A phenylalanine on a strand of the target, with a proline beside it, is the landmark of this binding site. Isoleucines extend the nonpolar surface around it, and charged and polar side chains complete the site. The target is a DUF2288 domain-containing protein from an unclassified cyanobacterium, possibly just one domain of it, and our binder is a helical miniprotein of 84 residues.

Here is the target: MSDLKTQLQEQIAEIDWKDLIPHAQRDVIIVVHDNLDLIEVANAIALNDTKTIENLISEQLIQKPNTEQLSQWNSQPTTQFQTVIVQPFVLIKNCQ

And here is the starting binder: SSEIEELAEKAAEFLDPNQRELLKKLARYFSESEDEEEKELFIDFLREFLDRLEEGEEGNARILFLLFLSDFKKRLEERKKEKQ

Structure prediction before any mutation:
């Protein structure tokens, strides 16, 4: 396990949507599909692995929040997400 | 179209050659478009992308471009469905 992945793993936190809103306003939220490992995606971003990121986007496994998601989460601002930060991006994944 | 060309030229500075070529093609297409709503969506995409870069995120420009472009494509597709 690399120092980077270990650092990312230690950063994971469950954060309410209300506390993520400023990041959404800056367009830095990346929504990660439930089937993906949040840390693997974060690691790819941190390493600037654009080929991997492009593939994930094309498969719709990562994306910016869409209008329906934002509307839903804004109406339920205590919705929690697993969250990790890779500046400037804030990666979120649904909690179970 | 002059605004589209200006914004695209600024954005291209931060992109790799393949992304620059893609952006050039898109800018030409939307500059010539008669659909003002499509042009405004494209302008918004470029403005939003450049705004994020001005906040000091140049090192992440390639990833940011991919995310913003994907979002723009989805918005364009949603608009076409509403017109049908």
């Amino acid at each position: 396990m690399s120092d980077l992945k270990t650092q990312l793993q230690e950063q994971i936190a469950e954060i309410d949507w209300k506390d993520l809103i400023p990041h959404a306003q800056r367009d830095v939220i990346i929504v990660v599909h439930d089937n993906l490992d949040l840390i693997e995606v974060a690691n790819a971003i941190a390493l600037n692995d654009t080929k991997t990121i492009e593939n994930l986007i094309s498969e719709q496994l990562i994306q910016k929040p869409n209008t329906e998601q934002l509307s839903q989460w804004n109406s339920q601002p205590t919705t929690q997400f697993q969250t990790v930060i890779v500046q400037p991006f804030v990666l979120i994944k649904n909690c179970q | 179209s002059s605004e589209i060309e200006e914004l695209a030229e600024k954005a291209a500075e931060f992109l790799d050659p393949n992304q620059r070529e893609l952006l050039k093609k898109l800018a030409r297409y939307f500059s010539e478009s008669e659909d003002e709503e499509e042009k405004e969506l494209f302008i918004d995409f470029l403005r939003e992308f450049l705004d994020r870069l001005e906040e000091g995120e140049e090192g992440n420009a390639r990833i940011l471009f991919l995310l913003f472009l994907s979002d723009f494509k989805k918005r364009l597709e949603e608009r076409k469905k509403e017109k049908q």

Every structure and outcome we discuss is a computer model's view of the interface, and none is a laboratory measurement.

That phenylalanine is the target's Phe89. At the start, Ile63, Leu64 and Leu67 of the binder's fourth helix gather around it, while binder Asn60, in the preceding loop, rests against it and its neighbour Pro88. Binder Arg52 forms a salt bridge with target Asp27, and binder Asp71 forms one with target Lys64. Each step makes substitutions in the best design so far, which we call the reference, and is compared with it.

We begin with Leu64→Met, and the binder's predicted hold on the target tightens. Both side chains lie against target Phe89, so the partner stays the same. Methionine is unbranched and flexible, and its sulfur sits well against aromatic rings, so it may simply fit better. This variant becomes the reference.

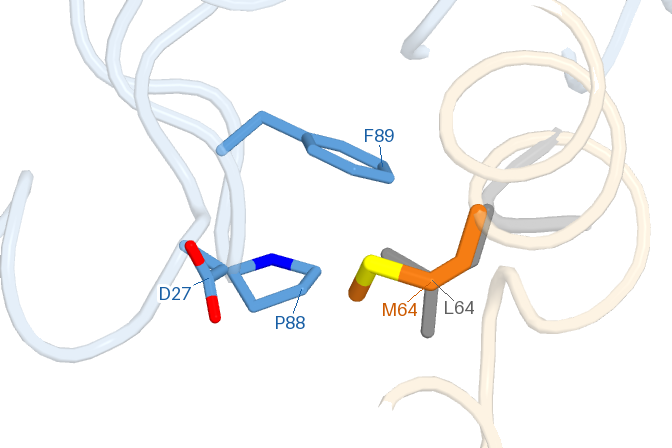
Leu64→Met near target Asp27, Pro88 and Phe89, with the old side chain in gray, the new one in orange and target residues in blue. Throughout, dashed lines are the polar contacts of just the one model drawn; the text goes by what most predictions agree on, which may be fewer bonds.

The Glu55→Asp variant is predicted to preserve affinity. Neither acid, on the binder's third helix, makes a lasting contact with the target, so shortening the side chain presumably matters little. We keep Glu55.

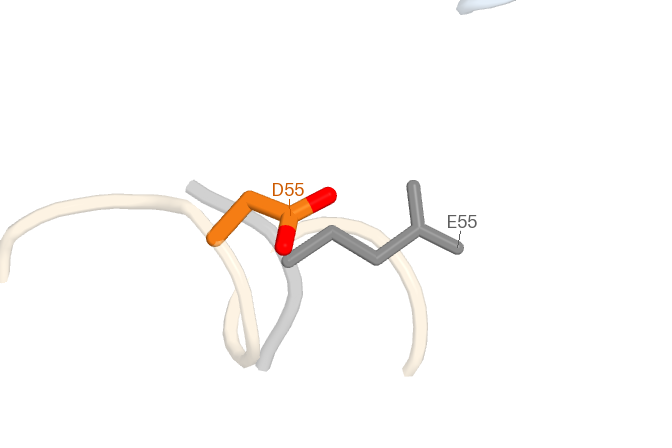
Glu55→Asp, with the old binder laid onto the new pose and no target residue close enough to draw.

With Gly56→Ser and Asn60→Gly together, the modelled association seems to improve. On the third helix, Ser56 settles against target Pro88, where glycine had no steady contact. In the loop, Asn60 had been leaning on target Phe89, whereas Gly60 only grazes it and Pro88. Binder Asp71 also regains its salt bridge with target Lys64. The new contact could help, as could a more pliable loop, but we cannot separate the substitutions. Both go forward.

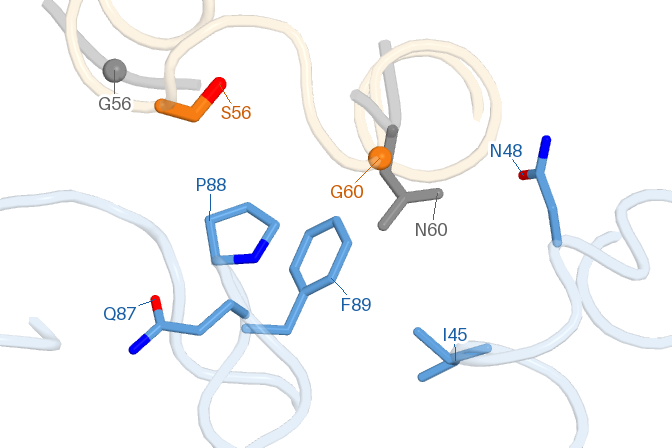
Gly56→Ser and Asn60→Gly, with target Ile45, Asn48, Gln87, Pro88 and Phe89.

Next comes Leu67→Lys, whose predicted affinity is far lower than that of the reference. Leucine here nestles among target Ile30, Ile57, Gln63, Lys64 and Phe89. With lysine, the model cannot place the binder with any confidence, so we have no new contacts to read. The likely problem is forcing a charge into a largely nonpolar pocket. Leu67 stays.

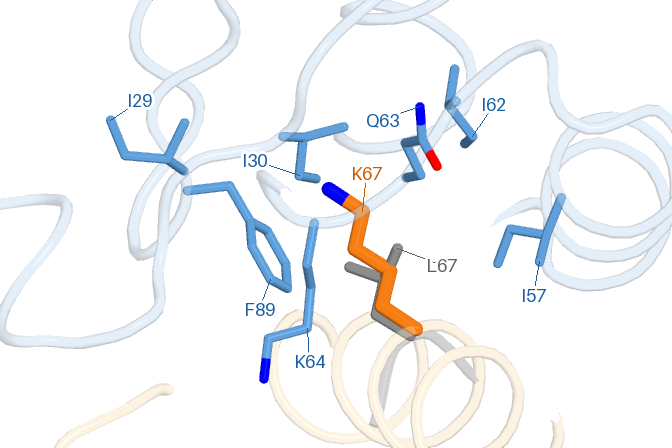
Leu67→Lys laid onto the earlier design's pose, with target residues including Ile30, Ile57, Lys64 and Phe89.

With Arg62→Lys, the computed hold on the target is about the same. Both long, positive side chains rest on target Thr50 from the fourth helix, which suggests that this contact does not need arginine's particular head group. The reference keeps Arg62.

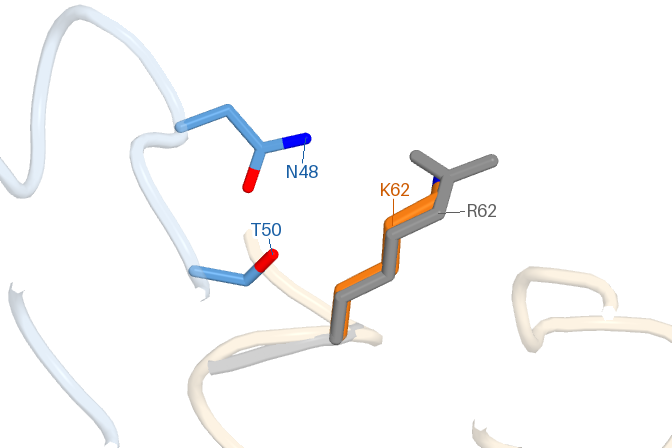
Arg62→Lys beside target Asn48 and Thr50.

The prediction for Gly59→Lys is enhanced affinity. This loop position only brushes target Pro88, before and after, and binder Arg52 actually loses its hydrogen bond to the backbone of target Arg26. The contacts do not explain the gain. Lys59 joins the reference.

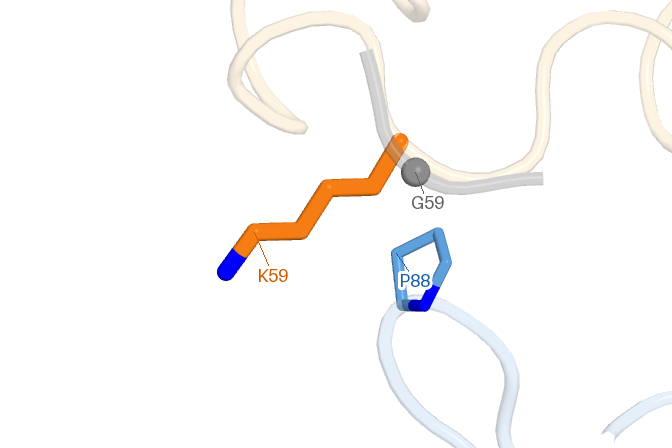
Gly59→Lys next to target Pro88.

With Lys59→Tyr, the association seems to deteriorate in the model. Tyrosine, like lysine, makes only glancing contact with target Pro88. A bulky ring may be awkward in this loop, though the contacts show no cause. We stay with lysine.

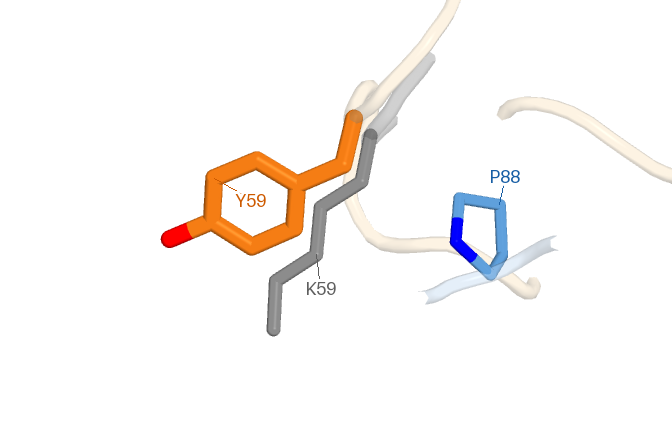
Lys59→Tyr next to target Pro88.

For Lys59→Pro, affinity is expected to fall far below the reference. Again the light touch on target Pro88 is unchanged. Proline restricts the backbone and lacks an amide hydrogen, so it may disturb the loop leading into the fourth helix. Lys59 remains.

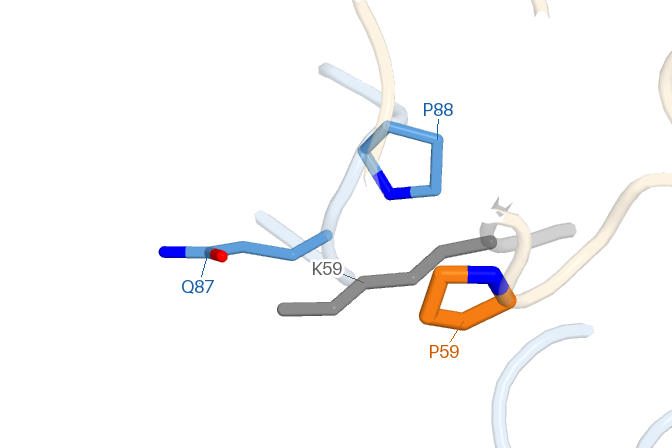
Lys59→Pro with target Gln87 and Pro88.

With Glu48→Leu, the predicted grip tightens. The glutamate, on the third helix, had no steady partner, while leucine just reaches target Asp27 and Lys64. Elsewhere, binder Phe68 now lies against target Lys64, and binder Lys59 closes onto Pro88. Replacing an acid near the target's Asp27 with a nonpolar side chain may let the surfaces settle together. We carry Leu48 forward.

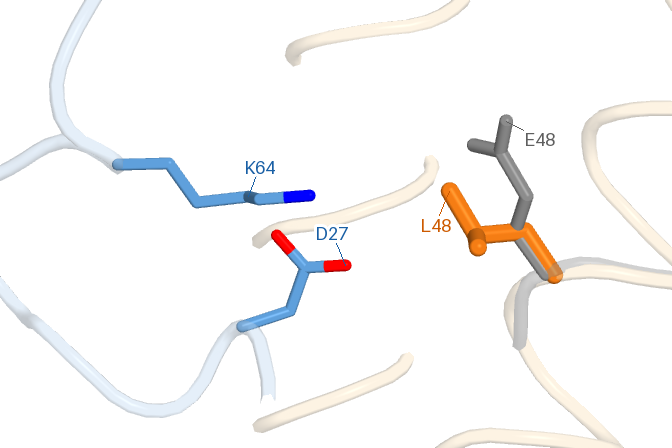
Glu48→Leu near target Asp27 and Lys64.

The Phe45→Arg variant is predicted to lower affinity sharply. Binder Phe45, also on the third helix, had no lasting target contact. Arginine forms a salt bridge with target Asp27, but the pose shifts, and binder Arg52 loses both Asp27 and Arg26. New hydrogen bonds run from binder Gln19 to target Glu54 and from binder Lys59 to the backbone of target Ile45, while binder Asp16 comes close to the like charge of Glu54. The new arginine appears to displace an existing partner, and the phenylalanine may also have supported the binder's fold. Phe45 stays.

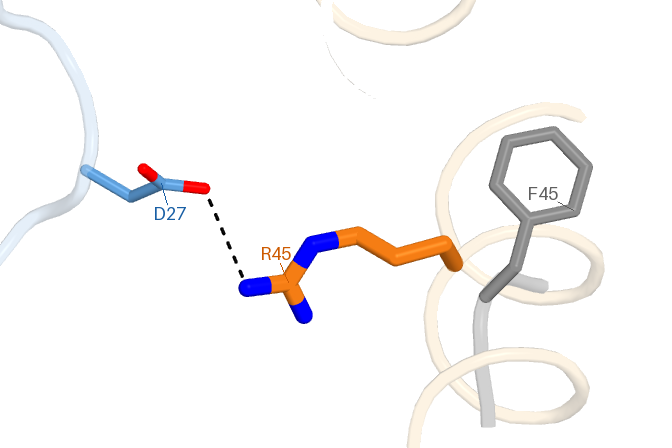
Phe45→Arg with target Asp27.

With Glu13→Lys and Leu48→Lys, the computed association seems to weaken. Position 13, on the first helix, has no steady target contact either way. Lys48 gives up leucine's light touch on target Asp27 and Lys64, while binder Phe68 comes off Lys64 and binder Leu67 comes off target Gln63. Position 48 is the natural suspect, but this pair cannot establish that. Neither substitution is kept.

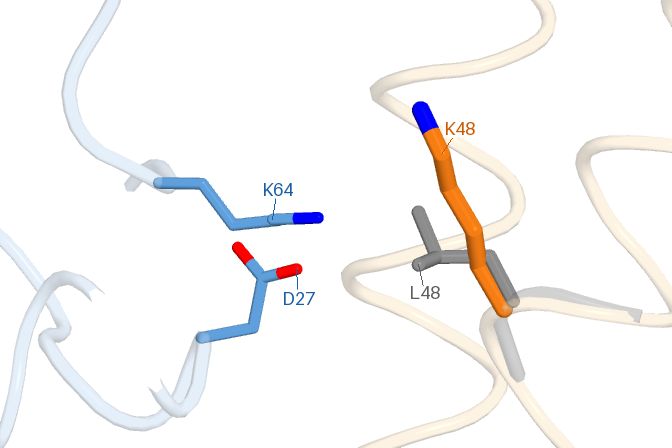
Leu48→Lys near target Asp27 and Lys64.

For Arg79→Tyr, the modelled affinity is seemingly level with the reference. This position lies far along the fourth helix, and neither side chain engages the target, which probably explains the indifference. Arg79 remains.

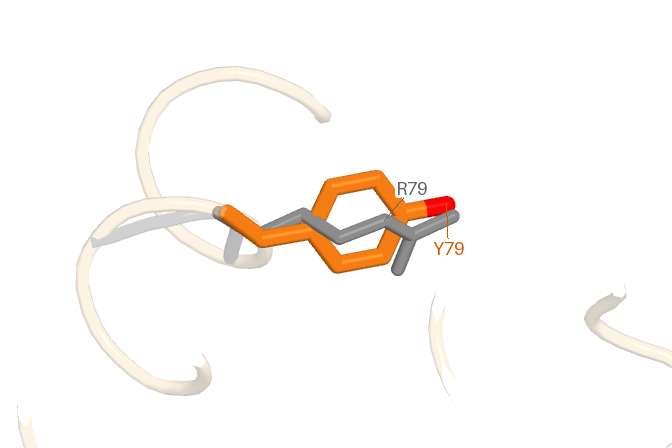
Arg79→Tyr, with no target residue close enough to draw.

With Leu48→Lys and Arg62→Pro, the predicted hold loosens. Proline skims target Asn48 and Thr50, as arginine does in the current reference, and binder Ile63 trades target Ile45 for Thr50. Lys48 again has no steady partner, and again binder Phe68 and Leu67 lose target Lys64 and Gln63, respectively. That repetition points toward Lys48, although proline could also be unsettling the start of the helix. The reference stands.

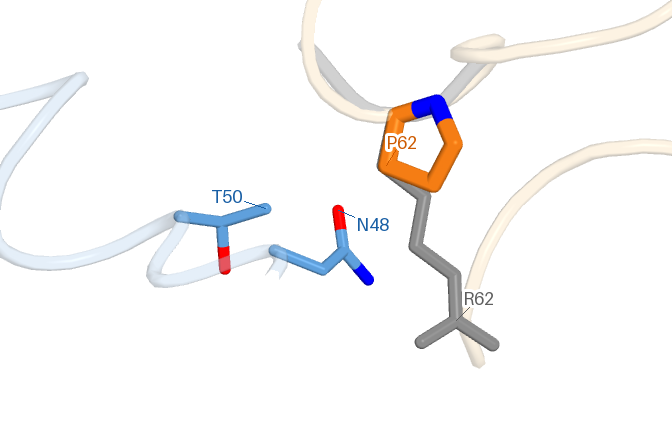
Arg62→Pro beside target Asn48 and Thr50.

The Leu67→Ile variant is expected to lower affinity. Isoleucine keeps target Ile30, Ile57 and Lys64 but exchanges Gln63 for the target's Ile62. Binder Ile63 picks up target Thr50, and binder Lys59 slips off Pro88. These side chains are isomers, so the pocket apparently reads shape as well as nonpolar character. We retain leucine.

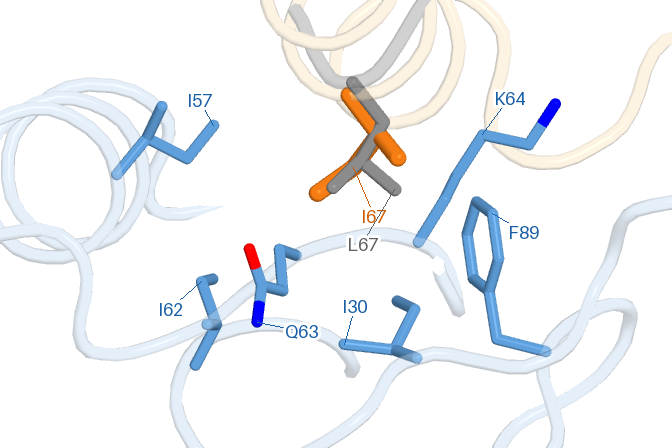
Leu67→Ile among target Ile30, Ile57, Ile62, Gln63, Lys64 and Phe89.

With Glu55→Asp, now made in the current reference, the modelled association seems to hold. Glutamate here just grazes target Arg26, and the shorter aspartate makes no steady contact. So faint a touch seems to contribute little, and Glu55 stays.

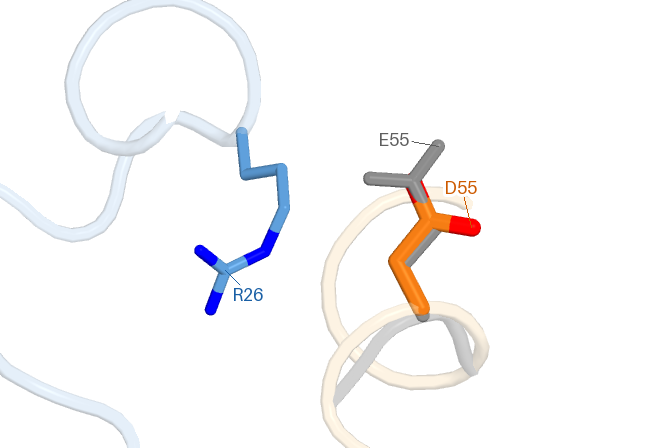
Glu55→Asp near target Arg26.

For Lys59→Leu, predicted affinity is about the same as the reference. Leucine rests on target Pro88 as lysine does. Binder Leu67 gains contact with target Phe89, while binder Asp71 loses its salt bridge with target Lys64. The positive charge at 59 therefore seems dispensable, and an aliphatic chain may be what counts. The reference keeps Lys59.

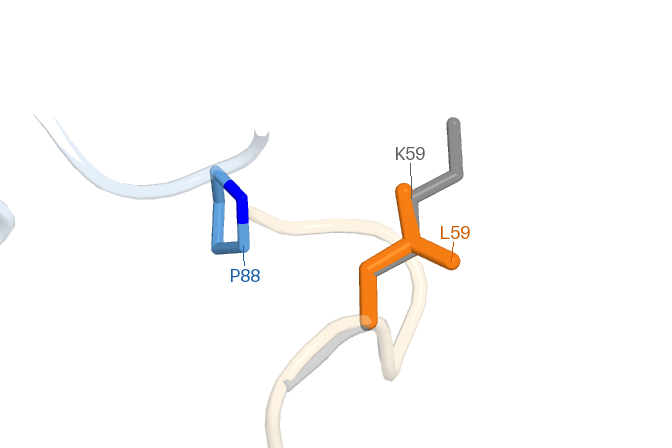
Lys59→Leu against target Pro88.

With Met64→Glu, the computed hold loosens greatly. Glutamate still lies on target Phe89 and even forms a salt bridge with target Lys64. However, binder Arg52 loses its contact with target Arg26 and its salt bridge with Asp27. Binder Ile63 moves from target Ile45 to Thr50, and binder Leu66 picks up target Ile53. The new ion pair probably cannot repay the cost of putting a carboxylate against an aromatic ring and disrupting those contacts. Met64 stays.

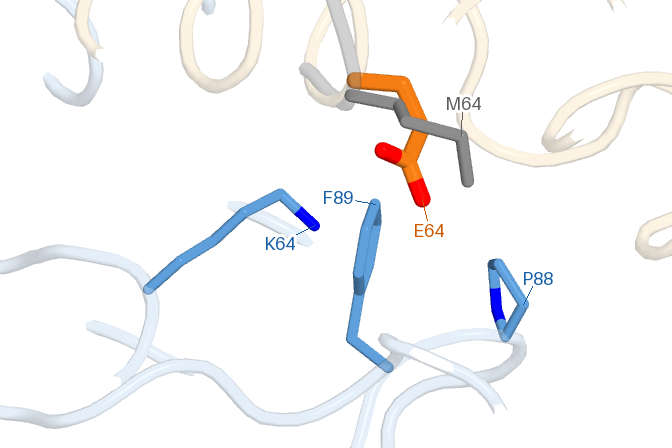
Met64→Glu with target Lys64, Pro88 and Phe89.

The Lys59→Tyr variant, this time with Leu48 present, is predicted to lower affinity steeply. Tyrosine sits against target Pro88, as lysine did, and binder Arg62 and Leu67 gain contacts with target Thr50 and Phe89, respectively. These contacts do not account for the drop, but tyrosine has now fared poorly in both backgrounds. We keep lysine.

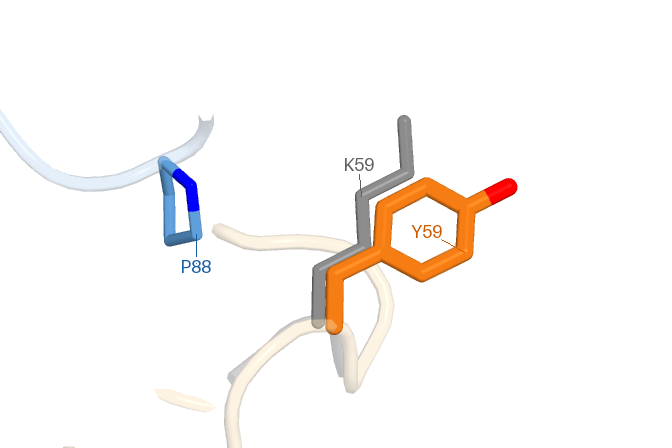
Lys59→Tyr against target Pro88.

The best design overall thus carries Glu48→Leu, Gly56→Ser, Gly59→Lys, Asn60→Gly and Leu64→Met. It is predicted to bind far better than the start, and the model is confident of its interface.

Here is its sequence: SSEIEELAEKAAEFLDPNQRELLKKLARYFSESEDEEEKELFIDFLRLFLDRLEESEEKGARIMFLLFLSDFKKRLEERKKEKQ

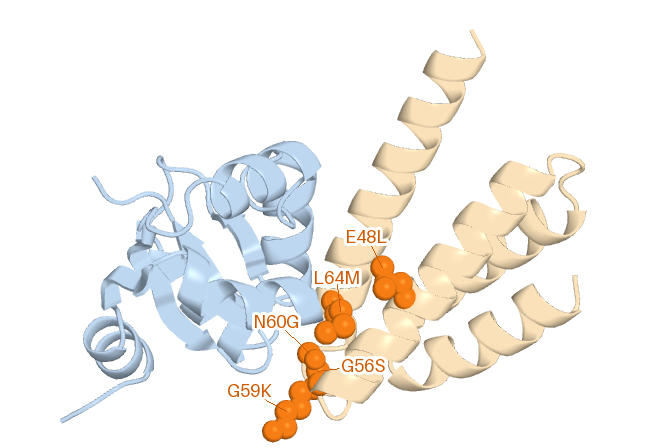
The whole final complex, with the target in pale blue, the binder in pale orange and side chains that differ from the start as orange spheres.

So what does this target want? The predictions favor a nonpolar core on the binder's fourth helix: Ile63 against target Ile45, Ile53 and Phe89, a flexible methionine at 64 against Phe89, and leucine, in preference to isoleucine, at 67 against target Ile30 and Ile57. Beside target Pro88, they favor lysine or leucine at binder position 59, along with Ser56 and Gly60 as a pair. Near target Asp27, they favor leucine over glutamate at binder position 48, and probably over lysine too.

Around that core, the favored design pairs binder Arg52 with target Asp27, sets binder Phe68 and Asp71 against target Lys64, lays binder Leu66 on target Thr50 and Glu54, and hydrogen-bonds binder Lys74 to target Gln63. These binder positions and Ile63 were never varied, so their roles are read from the structure alone. Binder positions 55, 62 and 79 tolerate the single substitutions tried.

The predictions disfavor glutamate at binder position 64, lysine at 67, tyrosine or proline at 59, and arginine at 45. Above all, they warn against adding a salt bridge that costs Arg52 its place on the target's Asp27.